# Shaping a minibinder for a Colwellia DUF1775 protein

The surface this binder covers has several parts: a helix carrying both nonpolar and acidic side chains, neighboring strands with tryptophans and charged residues, and a loop at the start of the chain. They belong to a DUF1775 domain-containing protein from Colwellia.

Target sequence: MRSILKTTLLTSSCLITAAAQAHVGIVAGPHFSNTTSIVELSIPHGCTDEVSGAEDTIRIVAKVPSSITSVHAIDAVFGQATAVEADQGYNEITWVKTAGTERDSDTQYYTVSFRGKLPDAIFSTVFIPVTQYCLNDNDQEISVSWDTETGNHDHGSSGTANPAPSLMVMPARAPGWNQYTTGADQHLHDMSIFDDAEIVWWNDEAYSSNSVTQALIEAEGKLTLSEIHDNASFWVKY

Starting minibinder, 81 residues: LTESQKASLREAVKEATAREYGEDAADATDNMNWRFEADEAEGTIDVYAYIPGGDPYDPDQSYHYRFDYDIFMALHARRHR

The two are predicted to dock like this:
């Protein structure tokens, strides 16, 4: 009686996974406007030295912009954080790897965190530049600076220019429908900031990260919403 | 549910089945029986495409998808305004 071929089609474990980001980044949010939050930085690999190859991370420096206030460093499994040091529009935090735990090569994923109050600036992007340090075979420090705010440009100095870790400051939300408005200079280019929502709806376009909801959007003849222009009013269901 | 709403939900199930099980499975739904269970209080619409003479609640005999009630009603109302 079990004649439906439902079980002959394997559920594809081949999700269309975007290539995993191998960059230093911020663990996904949401990060809410005007709230005190823990911000976690991910360090998925060490430094690549042209002579020595892949080297383990020994120190991590984050430049937390002053728009995040009341910053407190948090010690990590990686190592202890220094006191927060204000420097020219940033609060710097350094995590130093615990002595005696160095690795011969880049085998470890690390996270480091701080606590701070996010700015009252809904839909703004906050960049948190990170410099990652390793030692080469000659006991010289090499570094990777994750400090590019606009994408893919290389500096051509001690390392390749890499994107700065960033977060989007999100508005408050309630279960059900929420209405939001973008400001005059707020163009939302990336609908993945709403991947934890059930649906985002603007005019005759909609976006959902849920494949069942996406099928419904398509069945109703709606276009897929890929961006939201400035000065737009739109709806999000959580 | 109106007949227009049911037609849209059948198409949504067919699209979802194509994505999950492939086009042959989706095409097979054209010859199936259908069960619709809308529950506004729970915010759900369950739709079952099941083999003729079969049990819609037996997962070996049906394709089953759960849609959000409010999302579907909003999408469908705009389409037919």

All structures and effects described here come from computation, and none has been measured in the lab. Each round makes one or more swaps in the running best, and they carry forward only if the variant ranks higher. The starting design has no reliably predicted position on the target.

## 1. Position 19

What happens with R to K at position 19, in the binder's first helix?

Result: Computed binding stays about level. The swap keeps the positive charge, but neither version docks convincingly, so there are no contacts to compare.

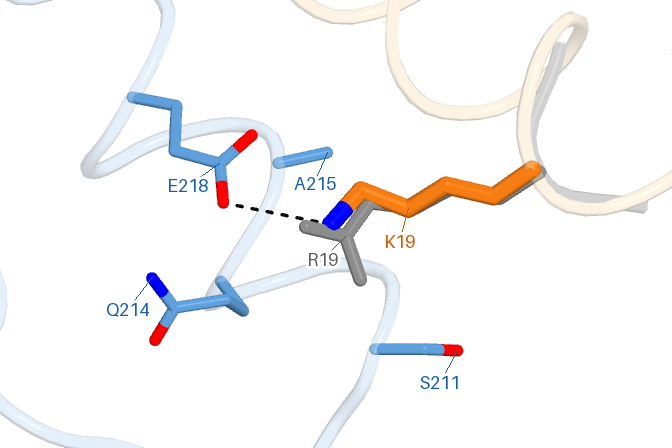
R to K at position 19, with the old side chain gray, the new one orange, and target S211, Q214, A215 and E218 blue. The close-ups each come from a single predicted structure, whose polar contacts are dashed; the text goes by what most predictions agree on, which may be fewer bonds.

## 2. Positions 11 and 67

What about E to R at position 11, in the first helix, with F to A at position 67, in the third strand?

Result: The pair is expected to reduce affinity. It reverses a charge and removes an aromatic ring, but without a trustworthy complex, contacts cannot explain the drop.

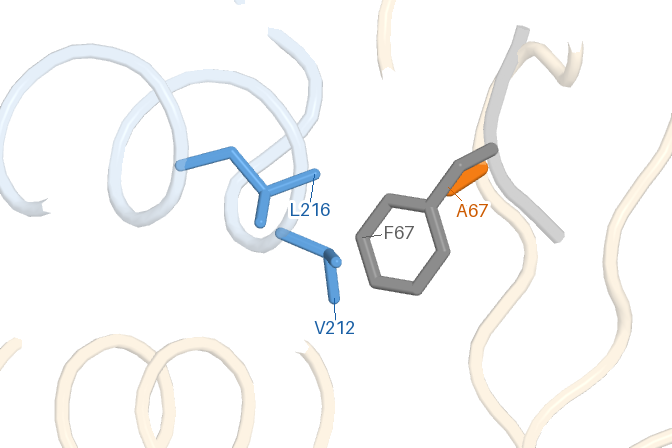
F to A at position 67, with target V212 and L216.

## 3. Position 43

Does G to D at position 43, in the second strand, matter?

Result: Computed binding goes up sharply, and D43 carries forward. The binder now takes a well-defined position, with D43 forming a salt bridge to target K237. Pairing the new carboxylate with that lysine may anchor it, and replacing flexible glycine could also steady the strand.

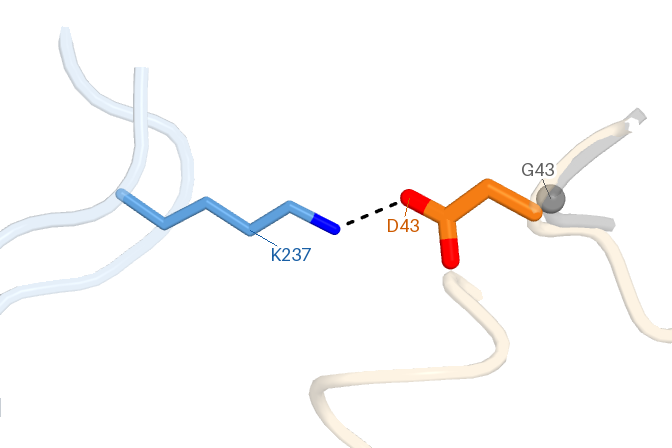
G to D at position 43, with target K237.

## 4. Positions 62 and 68

How do S to A at position 62, in a loop, and D to E at position 68, in the third strand, fare?

Result: Computed binding falls steeply, and the binder's placement becomes uncertain. Before, S62 hydrogen-bonds with target K6 through a backbone group, and D68 pairs with target K237 close to the target's acidic E198. A longer acid may fit that spot poorly, though either swap could be responsible.

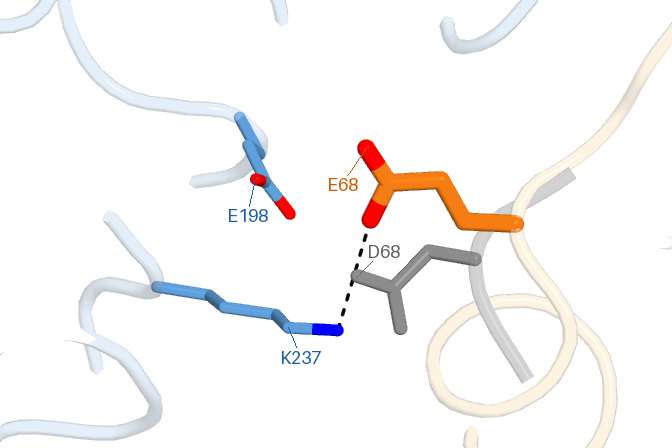
D to E at position 68, with target E198 and K237.

## 5. Positions 62 and 71

What follows from S to I at position 62 plus I to Y at position 71, in the third helix?

Result: These swaps are expected to reduce affinity greatly, and no dependable docking remains. In the running best, I71 nestles among target W177, E198, I199, T213 and K237. Tyrosine may be too large there, but the change at S62, partner of target K6, could also contribute.

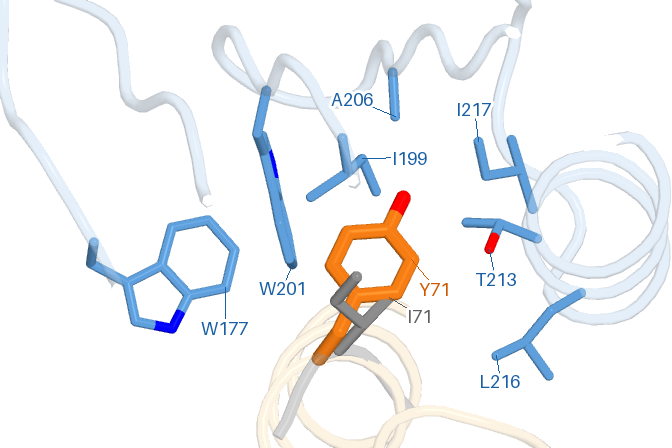
I to Y at position 71, laid onto the earlier design's pose, with target W177, I199, W201, A206, T213, L216 and I217.

## 6. Positions 74 and 78

What do A to G at position 74 and R to A at position 78 do in the third helix?

Result: Computed binding goes far down. G74 only grazes target W201, where alanine rests against it. A78 still meets that ring but gives up arginine's hydrogen bond to target N203 and salt bridge to D204. Hydrogen bonds to target R2, I4 and L9 also vanish. Glycine may loosen the helix, although this round cannot separate the swaps.

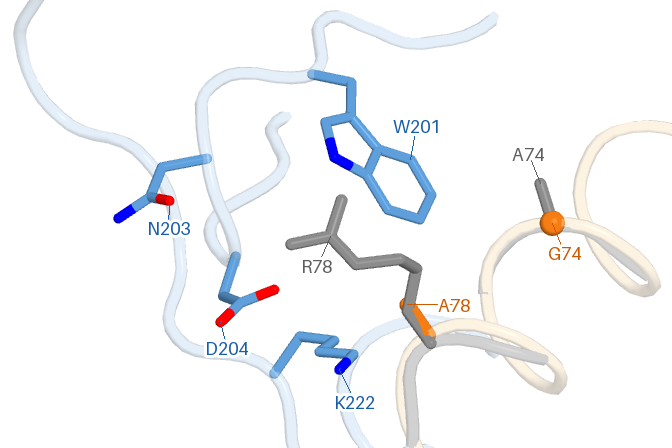
R to A at position 78 and A to G at position 74, with target W201, N203, D204 and K222.

## 7. Position 43

How does D to T at position 43 compare?

Result: A large loss of affinity is predicted, and the binder no longer docks reliably. Threonine suits strands but cannot form the salt bridge to target K237. With glycine also faring poorly, the negative charge looks like the important feature.

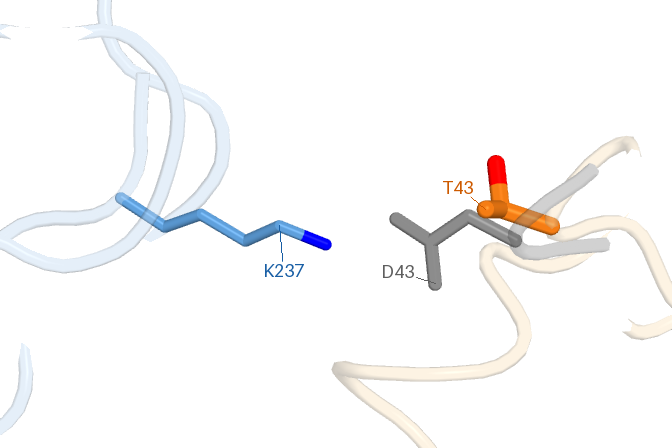
D to T at position 43, with target K237.

## 8. Positions 19, 60 and 61

What comes of R to G at position 19 with two loop swaps, D to S at position 60 and Q to I at position 61?

Result: Computed binding drops heavily. R19 loses a hydrogen bond to target S211, contact with Q214 and a salt bridge to E218. D60's backbone hydrogen bonds with target S3 and I4 go too, along with Q61's light touch on the same loop. None of the replacements holds a stable contact, and other links to target R2, I4 and L9 disappear, suggesting a weaker grip on both helix and loop.

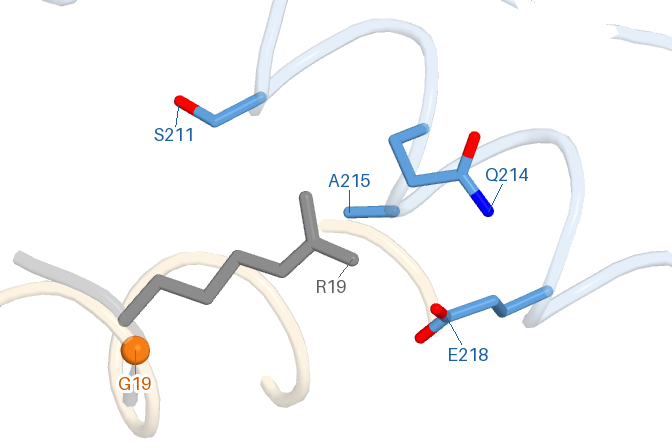
R to G at position 19, with target S211, Q214, A215 and E218.

## 9. Positions 51 and 70

What about I to D at position 51, in a loop, and D to Q at position 70, in the third helix?

Result: The pair is expected to enhance affinity and joins the running best. I51 lies against target R2 and I4, whereas D51 only brushes that loop. Q70 still touches target K237 but trades the salt bridge for a hydrogen bond to W177. Binder Q61 and Y63 gain contacts with target R2 and L5, respectively, while binder M32 leaves target I4. The benefit may come from this resettling.

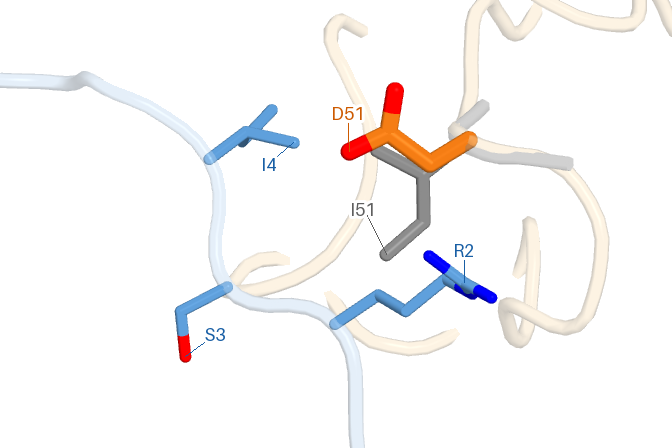
I to D at position 51, with target R2, S3 and I4.

## 10. Positions 15, 70 and 78

How do E to I at position 15, in the first helix, Q to D at position 70 and R to A at position 78 combine?

Result: Computed binding goes up, and all three carry forward. E15 sits near the like charge of target E218; I15 removes that likely repulsion and lies against target A215, E218 and A219. D70 regains its salt bridge to target K237 and keeps the bond to W177. A78 again gives up arginine's polar contacts, so these appear dispensable here, which casts suspicion on the glycine in round 6.

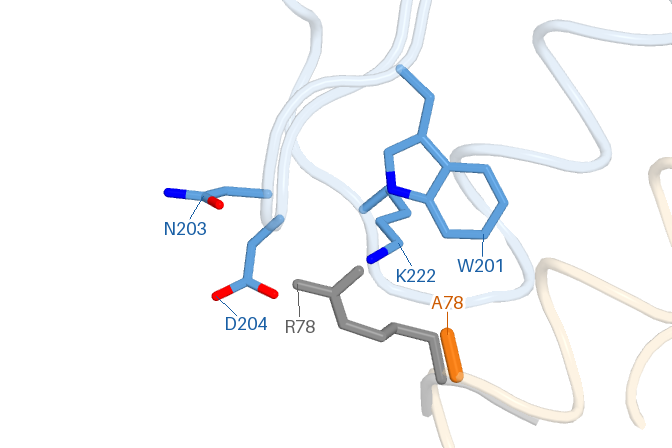
R to A at position 78, with target W201, N203, D204 and K222.

## 11. Positions 22, 51 and 65

What happens with G to A at position 22 and D to L at position 51, both in loops, plus Y to W at position 65, in the third strand?

Result: Predicted affinity hardly moves. L51 extends its contact from target R2 to S3 and I4, and W65 meets target V212 as tyrosine does. A22 loses a faint touch on target L9, and binder Q61 and L75 shed contacts, so gains and losses may cancel.

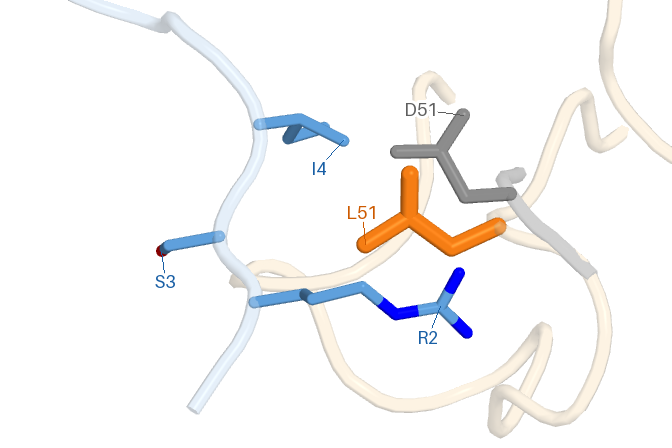
D to L at position 51, with target R2, S3 and I4.

## 12. Position 67

Does F to Y at position 67 shift anything?

Result: Computed binding is essentially unchanged. Either ring rests on target V212 and L216, so this nonpolar patch seems to tolerate the hydroxyl without rewarding it.

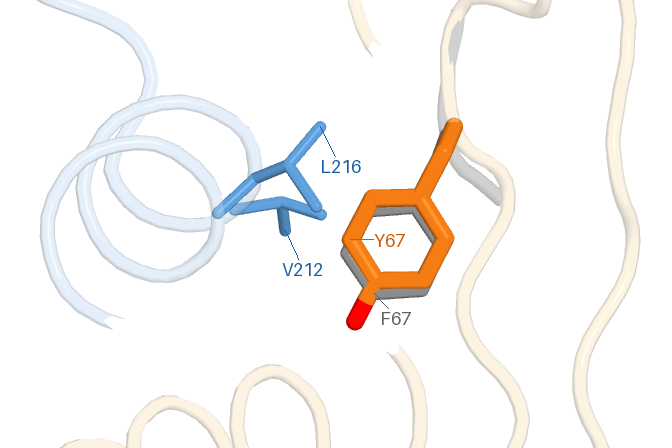
F to Y at position 67, with target V212 and L216.

## 13. Position 16

What does A to I at position 16, in the first helix, do?

Result: Little change in affinity is expected. Alanine skims target A215, while isoleucine reaches V212. Binder Y65 loses its own contact with that valine, so one contact may simply replace another.

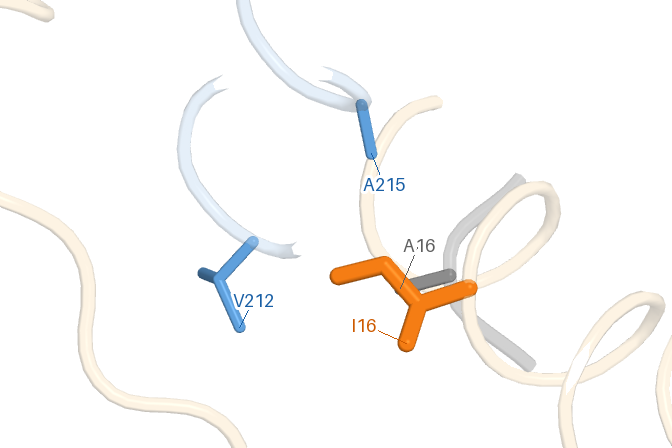
A to I at position 16, with target V212 and A215.

## 14. Positions 52 and 61

How do the loop swaps P to K at position 52 and Q to N at position 61 fare?

Result: Computed binding holds roughly steady. P52 grazes target R2 and Q61 leans on it, while neither replacement keeps a lasting contact. Those interactions probably contribute little.

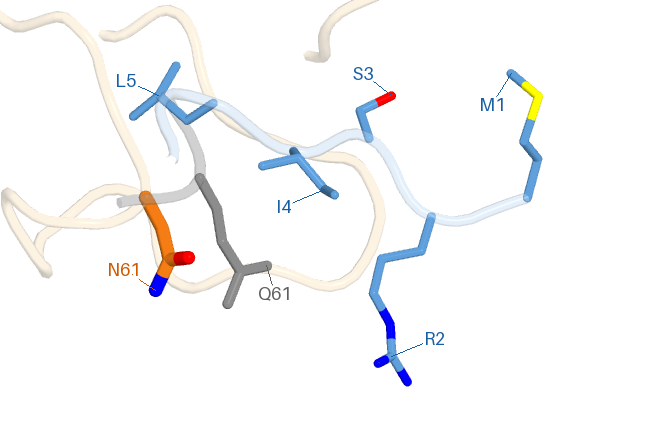
Q to N at position 61, with target M1, R2, S3, I4 and L5.

## 15. Positions 21 and 63

What about Y to F at position 21, in the first helix, and Y to F at position 63, in the third strand?

Result: Expected affinity stays much the same. Both rings still meet target K6. F63 also stays against target L5, though it loses the hydrogen bond there and the contact with I4. The rings seem to matter more than their hydroxyls.

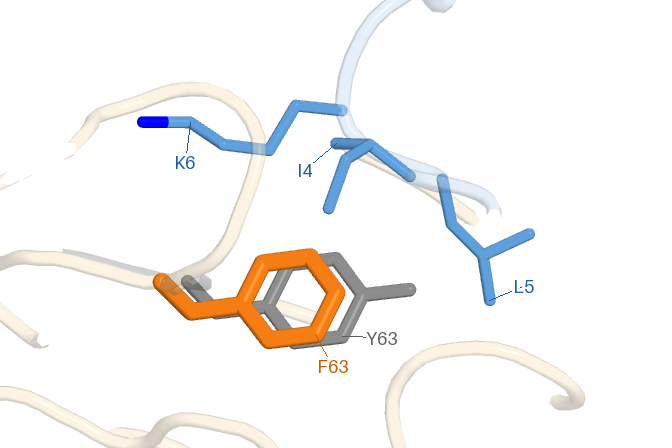
Y to F at position 63, with target I4, L5 and K6.

## 16. Positions 72, 74 and 75

How does the third helix respond to F to M at position 72, A to V at position 74 and L to W at position 75?

Result: Computed binding goes down. M72 and V74 keep their respective contacts with target L216 and W201. W75 reaches target A206 but loses leucine's hold on I199, L216 and I217, and binder Y63, H76 and R79 also lose contacts. Tryptophan may be too bulky for this nonpolar hollow, though it is not tested alone.

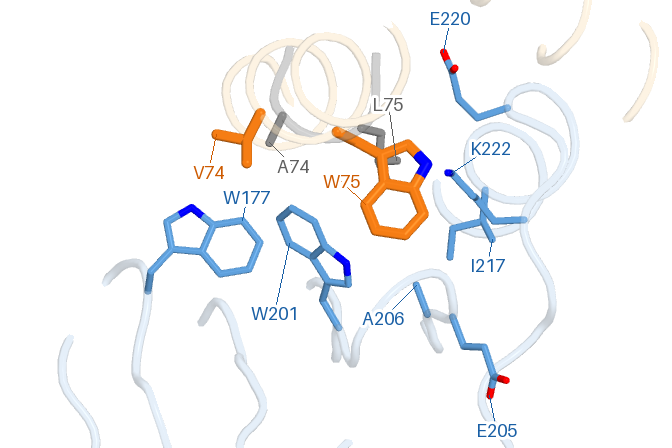
L to W at position 75 and A to V at position 74, with target W177, W201, E205, A206, I217, E220 and K222.

## 17. Positions 51, 52 and 78

What comes of D to I at position 51, P to K at position 52 and A to E at position 78?

Result: The set is about neutral for computed binding. E78 stays on target W201 and gains a salt bridge to K222, perhaps offset by the target's nearby acidic D204. Binder positions 51 and 52 let go of target R2, and neighboring loop contacts also fall away.

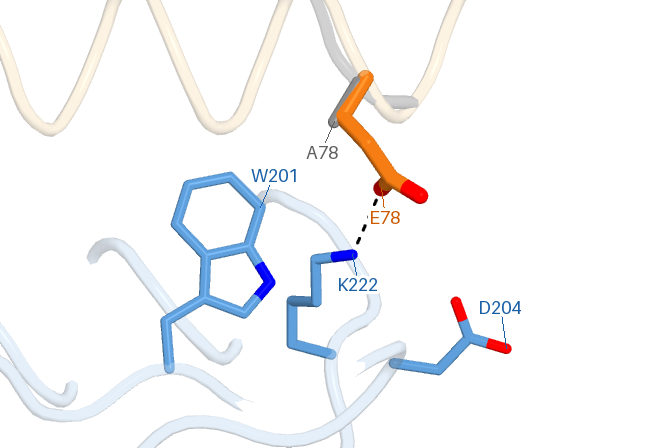
A to E at position 78, with target W201, D204 and K222.

## What this target wants

The best design overall comes from round 10 and ranks far above the start, with a confidently predicted interface. It carries E to I at position 15, G to D at position 43, I to D at position 51 and R to A at position 78.

Final sequence: LTESQKASLREAVKIATAREYGEDAADATDNMNWRFEADEAEDTIDVYAYDPGGDPYDPDQSYHYRFDYDIFMALHAARHR

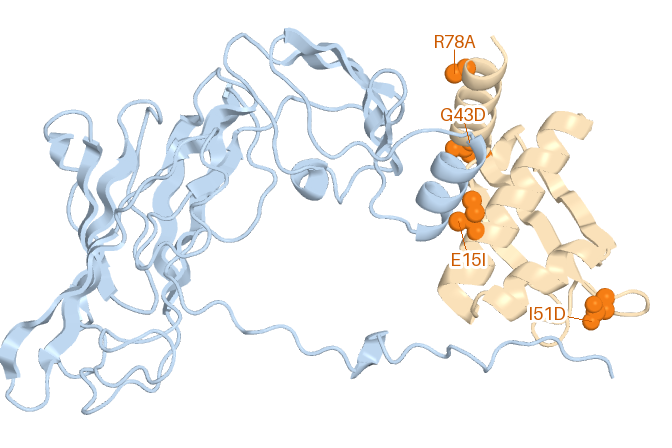
The final complex, with the target pale blue, the binder pale orange, and side chains that differ from the start as orange spheres.

The predictions favor aspartates around target K237, at binder positions 43, 68 and 70. The evidence is clearest for D43, which is tested alone.

They also favor well-fitted nonpolar side chains. Binder I71 and L75 sit between the target's strands and helix, A74 rests on target W201, and I15, F67 and F72 cover the helix. Binder R19 and R79 complement target E218 and E220. Along the target's loop, the modelled contacts include backbone hydrogen bonds from binder positions 59, 60 and 62 and aromatic rings at 21 and 63, while positions 51, 52 and 61 tolerate variety.

The clearest thing to avoid is losing the charge at position 43. Combined swaps also argue, less directly, against large aromatics at 71 or 75, glycine at 19 or 74, and an acid at 15 facing target E218.